Substitutions in a minibinder designed against an LTXXQ motif family protein from Thermoflavifilum

Target sequence: MRRSYLCLFFLVLAATQVNFTRLKAQNNARALQRIEALKIAYISQRLNLTPEEAEKFWPIYNQYEQEMNAARQQHRQQQLNAQHLASATDAQVNEALNDELAYEQQLVDIRKKYRQQFERVLPPRKVALLFVAEREFTNQLINQLKERQQRRRLQQKP

Starting design: MDKEDLLEEIKEYVSFKEGNEEYGSKLTDKYNELKEASKINKEEFENALEKFIETFLPYLDNDGGDIFGDDSDDNKEAVIYLSAYLEDED

This is the structural model for those sequences.
């Protein structure tokens, strides 16, 4: 009977921790999904995508974004920062420099690959506009942060 | 997104900018203040976050990068994570 209460206690603790981790992960995913949904809506409107174009374009764009994000994530884990640079050997510094250049080349290669795929389903003008629309969306997020900063500063005054 | 996730995601950006340059030093100082505020309470964290954002944002308004590598891709991720955190807060 004491073993049963200990097992129940550990099961409740484990279930509580799993639920908390799942709720935390769900909240993070929801916020990022809302930003992605705003991006999708912006690009669709900005490029004036037809339903046929959108159906063919979005699977390709999602693959493009997955490859770009994977490359960025790998690069962030490999970056040499100022603290590591101070203790790095010349060999480690040279390797980090080579890795930076390889990263830049990797991004170019991904963009070239997906430009060809985008041009199979979109007119060239809409492919060029895609890159404009991506920058515009980032600028909208930046402007929203600036406006929020200004509102909070005004509201914090009694 | 919670404050620990936000701190971890922007730490890598701040560490990349760290160095003897004036911008990297200012940004590192504000990140460290934000990290210490996160150990106190939510109000201190939010106040420090506003100050971090004030330091961060002006350096994003360069008219895009030149041909060879601005930090625009890394800036985009920091902007996205900041935006996502603040949307959960609101």
């Amino acid at each position: 009977m004491r073993r049963s209460y200990l097992c129940l206690f550990f099961l409740v603790l484990a279930a509580t921790q799993v639920n908390f981790t799942r709720l935390k992960a769900q909240n993070n995913a929801r916020a990022l999904q809302r930003i992605e949904a705003l991006k999708i809506a912006y690009i669709s409107q900005r490029l004036n995508l037809t339903p046929e174009e959108a159906e063919k374009f979005w699977p390709i764009y999602n693959q493009y974004e997955q490859e770009m994000n994977a490359a960025r994530q790998q690069h962030r884990q490999q970056q040499l920062n100022a603290q590591h640079l101070a203790s790095a050997t010349d060999a480690q510094v040279n390797e980090a420099l080579n890795d930076e250049l390889a990263y830049e080349q990797q991004l170019v290669d991904i963009r070239k690959k997906y430009r060809q795929q985008f041009e199979r389903v979109l007119p060239p003008r809409k492919v060029a506009l895609l890159f404009v629309a991506e920058r515009e969306f980032t600028n909208q997020l930046i402007n929203q942060l600036k406006e929020r900063q200004q509102r909070r500063r005004l509201q914090q005054k009694p | 997104m919670d404050k620990e996730d936000l701190l971890e995601e922007i730490k890598e950006y701040v560490s990349f900018k760290e160095g003897n340059e004036e911008y990297g030093s200012k940004l590192t100082d504000k990140y460290n203040e934000l990290k210490e505020a996160s150990k106190i309470n939510k109000e201190e964290f939010e106040n420090a976050l506003e100050k971090f954002i004030e330091t961060f944002l002006p350096y994003l308004d360069n008219d895009g990068g030149d041909i060879f590598g601005d930090d625009s891709d890394d800036n985009k991720e920091a902007v996205i994570y900041l935006s996502a955190y603040l949307e959960d807060e609101d």

All structures and outcomes were computed, not measured, with each effect inferred by comparing predicted interfaces.

1. F68D, in a binder loop, outperformed the starting design in silico. F68 had made no consistent target contact, whereas D68 formed a salt bridge with target R135, suggesting that a carboxylate suited this spot better than an unengaged aromatic ring. Binder M1 also gained packing against target L32, while binder E87 lost its salt bridge with target R34. This variant became the working design.

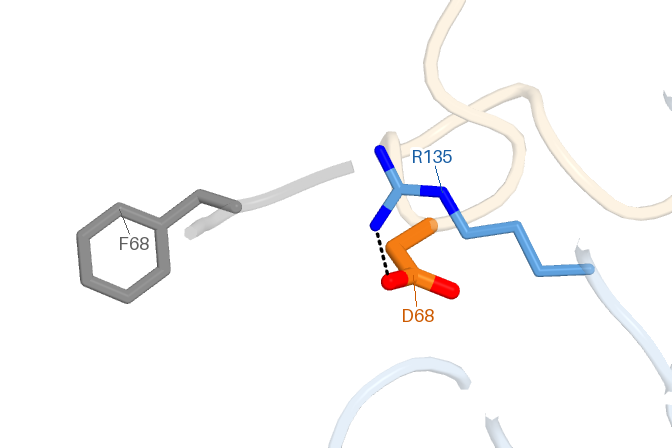
F68D near target R135, with the old binder laid onto the new pose; the old side chain is gray, the new one orange and target residues blue. Here and below, any dashes link polar atoms that lie close in one sampled model; the text follows the consensus of the predictions, so the two can differ.

2. With L82M, in binder helix 4, the modelled interface deteriorated. L82 had packed against target L145, but M82 held no stable contact, and binder D74 and E77 lost contacts with target arginines. Although both side chains are hydrophobic, branched leucine probably fitted here better than flexible methionine. L82 was retained.

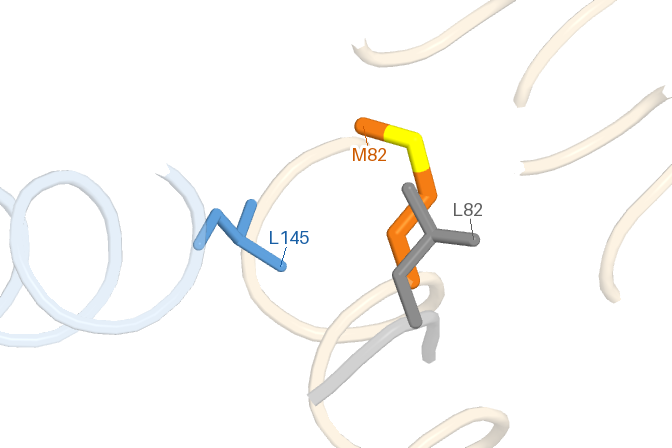
L82M and target L145.

3. Y81R, also in helix 4, gave a much poorer predicted binder and was discarded. The tyrosine had rested against target L32, which the arginine only grazed, and binder M1 lost its hold on the same leucine. A charged, flexible side chain was probably a poor replacement for a ring covering this nonpolar surface.

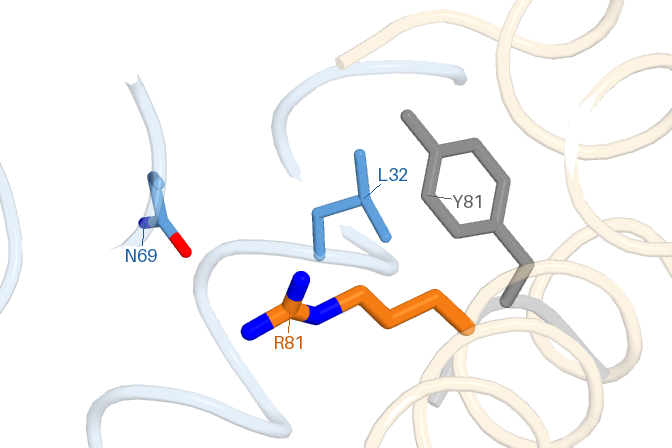
Y81R with target L32 and N69.

4. L57E, in binder helix 3, was far inferior by the score. L57 had packed against target L145 and K146, while E57 kept only the lysine contact and formed no salt bridge with it. The position appeared to need hydrophobic contact despite the nearby positive charge, and L57 stayed.

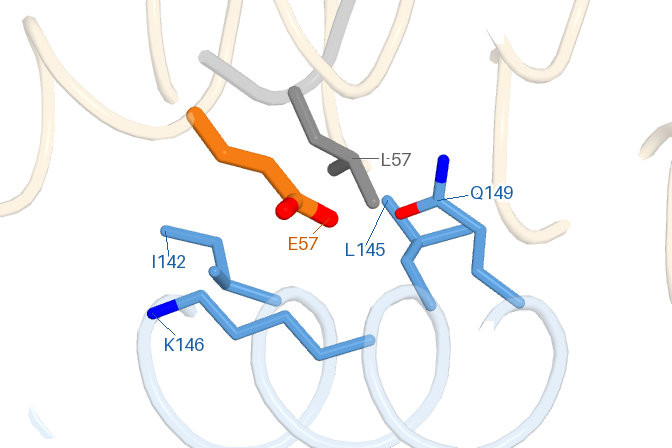
L57E with target I142, L145, K146 and Q149.

5. D88W, near the end of helix 4, was expected to reduce affinity greatly. D88 had formed a salt bridge with target R34, whereas W88 found no lasting partner and the binder shifted its pose. The bulky ring may have disturbed docking, so the lost charge pair need not have been the main cause. The substitution was dropped.

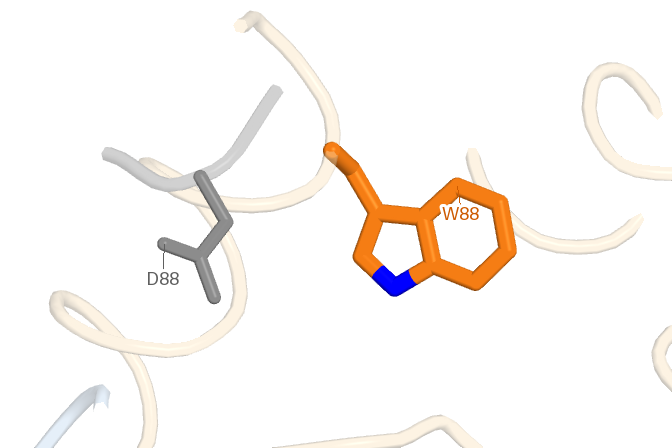
D88W, with the old binder laid onto the new pose and no target residue near enough to draw.

6. F16S in helix 1, combined with V79F in helix 4, underperformed severely in silico. Binder F16 had lain against target R76 and Q79, and binder V79 against target L141 and I142, but the variant could not be docked with confidence. Removing one ring may have cost packing, and adding the other may have caused crowding. Their effects could not be separated, and neither was kept.

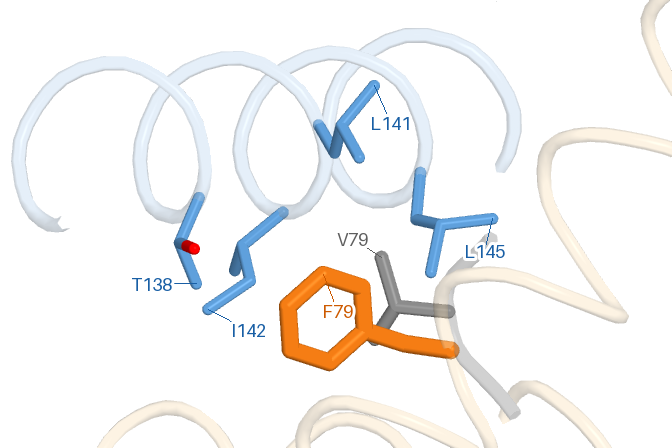
V79F with target T138, L141, I142 and L145.

7. F16Y left the score essentially unchanged. Y16 preserved the packing against target R76 and Q79 and added a hydrogen bond to R76, while binder E87 regained its salt bridge with target R34. Either aromatic ring appeared adequate, and the added polar contacts brought no clear benefit. The working design kept F16.

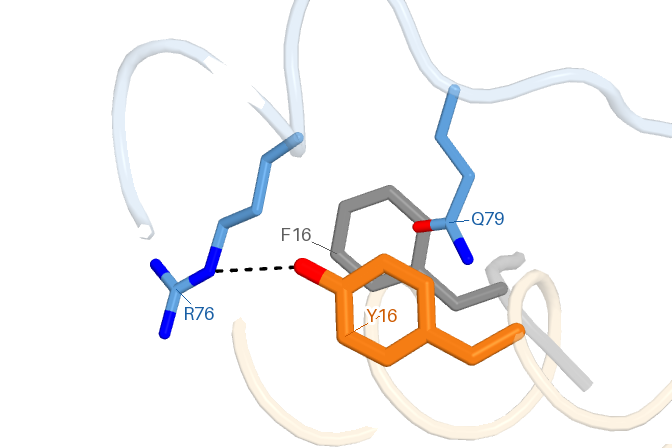
F16Y with target R76 and Q79.

8. D71S, in helix 4, produced a poorer predicted binder and was set aside. D71 had only brushed target Q79, and S71 had no regular contact, so direct interactions explained little. Elsewhere, binder E9 lost a salt bridge with target R76 and binder E77 lost packing against target R72, although binder D73 paired with target R111. Removing a negative charge may have weakened attraction to this arginine-rich region.

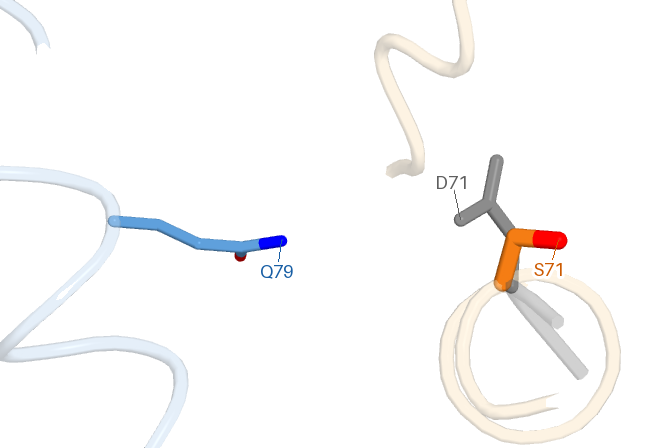
D71S and target Q79.

9. M1L, at the binder's N terminus, performed about as well as the working design in silico. Leucine packed against target L32 as methionine had, and binder F16 gained a contact with target H75. Either hydrophobic side chain seemed to serve at this loop position, and M1 remained.

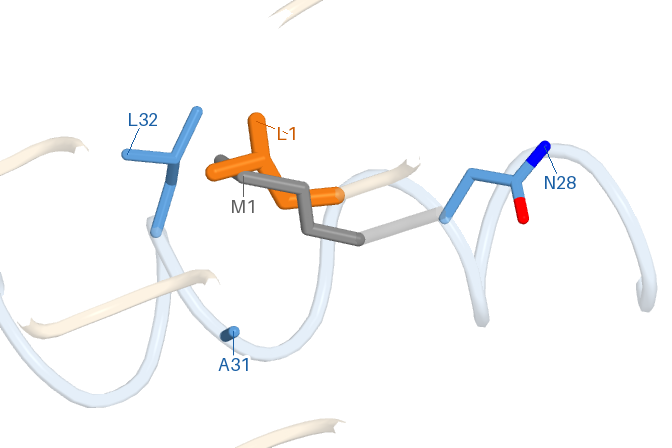
M1L with target N28, A31 and L32.

10. V79P made the modelled interface deteriorate sharply. Valine had packed against target L141 and I142, whereas the proline variant had no reliable placement on the target. Proline lacks the amide hydrogen needed for helical hydrogen bonding and may have distorted helix 4 at this hydrophobic contact. It was not adopted.

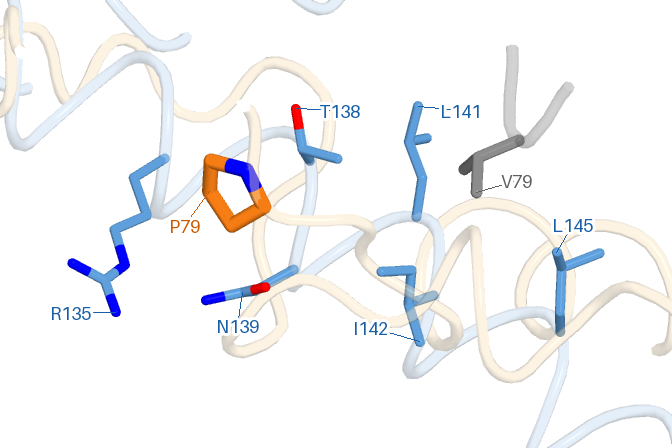
V79P, laid onto the earlier design's pose, with target R135, T138, N139, L141, I142 and L145.

11. E50D in helix 3, together with V79I in helix 4, was superior by the score. D50 preserved the packing and salt bridge that E50 had made with target R152, and showed a backbone hydrogen bond to target Q149. I79 contacted target L141 and I142, as valine had. The shorter acid or the slightly larger aliphatic side chain may have fitted more closely, but neither could be credited alone. Both entered the working design.

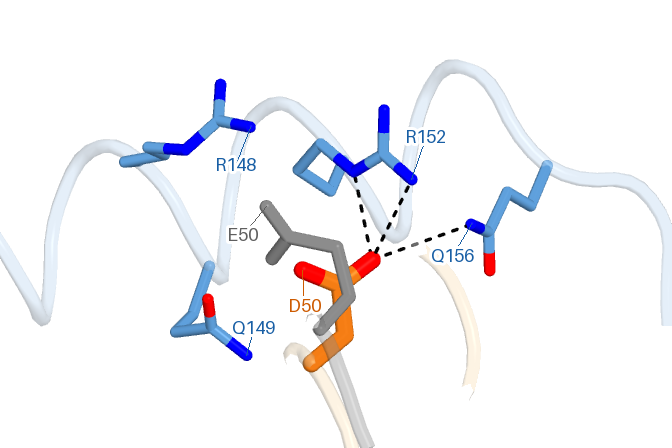
E50D with target R148, Q149, R152 and Q156.

12. I40K, in binder helix 2, underperformed in silico and was not carried forward. Neither side chain engaged the target consistently. Binder E9 and F16 lost contacts with target R76, but new contacts appeared elsewhere, including binder I80 against target I35. These mixed changes did not explain the result, although an indirect effect on the binder's own packing was possible.

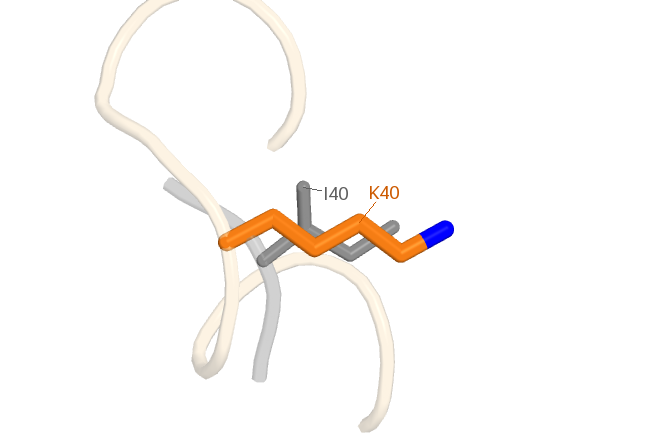
I40K, with no target residue near enough to draw.

13. With D5T, in helix 1, the modelled interface improved. D5 had simply packed against target N28, whereas T5 both packed against it and formed a hydrogen bond. Binder D2 also gained hydrogen bonds to N28, including one involving the backbone. A small hydroxyl side chain probably suited this neutral amide better than a carboxylate did. T5 joined the working design.

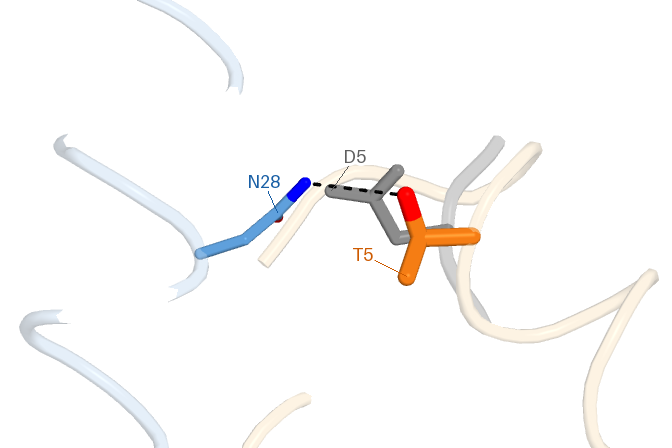
D5T and target N28.

14. E12W in helix 1, paired with D50Y in helix 3, was expected to reduce affinity. E12 had scarcely reached target R76, while W12 packed against target R76 and Q79 and hydrogen-bonded to the latter. Y50 lay against target R148, Q149 and R152 but gave up the aspartate's salt bridges to both arginines and its backbone hydrogen bond to Q149. Binder F16 and I53 also lost packing contacts. The new aromatic contacts may not have repaid these losses, though neither substitution was tested alone. Both were discarded.

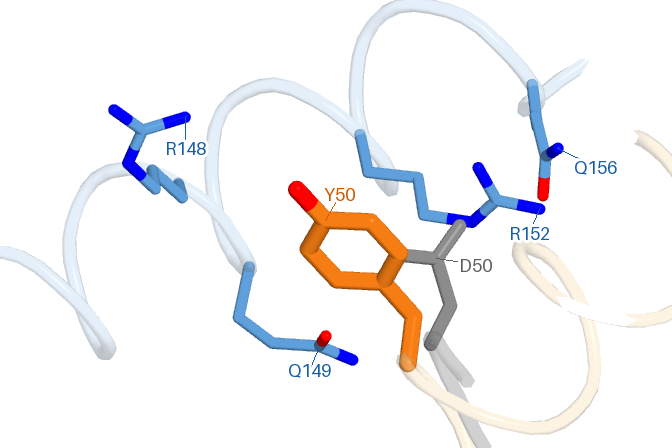
D50Y with target R148, Q149, R152 and Q156.

15. D88E, in helix 4, made no appreciable difference to predicted binding, and D88 was kept. Glutamate lost the salt bridge with target R34 and only skimmed target N27 and A31, while binder I67 gained packing against target R135. The bridge therefore seemed dispensable, suggesting that the tryptophan in variant 5 had done harm through its bulk or the removal of negative charge.

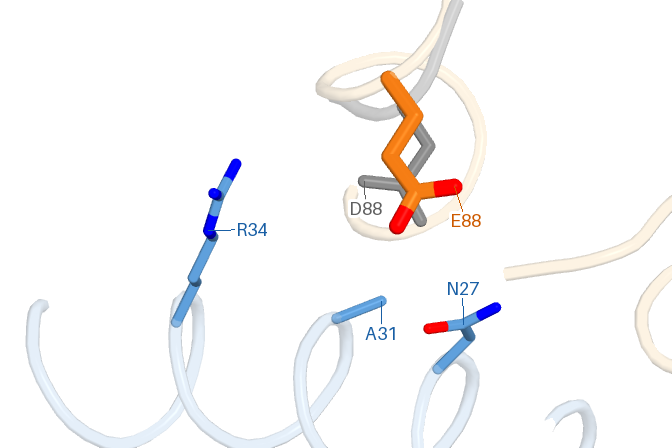
D88E with target N27, A31 and R34.

The best design overall was variant 13, which carried D5T, E50D, F68D and V79I. It was far superior to the starting design by the score, and its interface was predicted with confidence.

Final design: MDKETLLEEIKEYVSFKEGNEEYGSKLTDKYNELKEASKINKEEFENALDKFIETFLPYLDNDGGDIDGDDSDDNKEAIIYLSAYLEDED

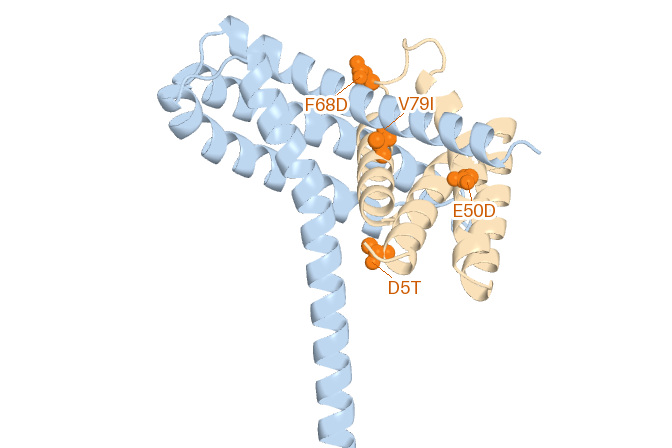
The final complex, with the target in pale blue, the binder in pale orange and side chains that differ from the start as orange spheres.

The predictions favored a hydrophobic center contributed by binder helices 3 and 4. Binder L57, L60, I79 and L82 covered the target patch formed by L141, I142 and L145, while binder I80, Y81, A84 and M1 covered target A31, L32 and I35. Among the residues tested, the models preferred leucine at binder positions 57 and 82 and tyrosine at 81, and accepted valine or isoleucine at 79. Binder position 16 accommodated either phenylalanine or tyrosine against target R76 and Q79, and threonine was preferred at binder position 5, opposite target N28.

Around this center, the predictions favored acidic binder residues facing the target's many basic side chains. Binder D50, E54, D61 and E89 paired with target K146, R148, R152 and R153, and binder E9, D73, D74 and E77 with target R72, R76 and R111. Aspartate was also preferred at binder positions 68 and 71, although the D68 salt bridge with target R135 was not evident in the final model, and either acid served at 88. The predictions disfavored charged replacements at the hydrophobic contacts of binder positions 57 and 81, proline at 79, tryptophan at 88 and lysine at 40. Extra contacts alone did not ensure a better predicted binder.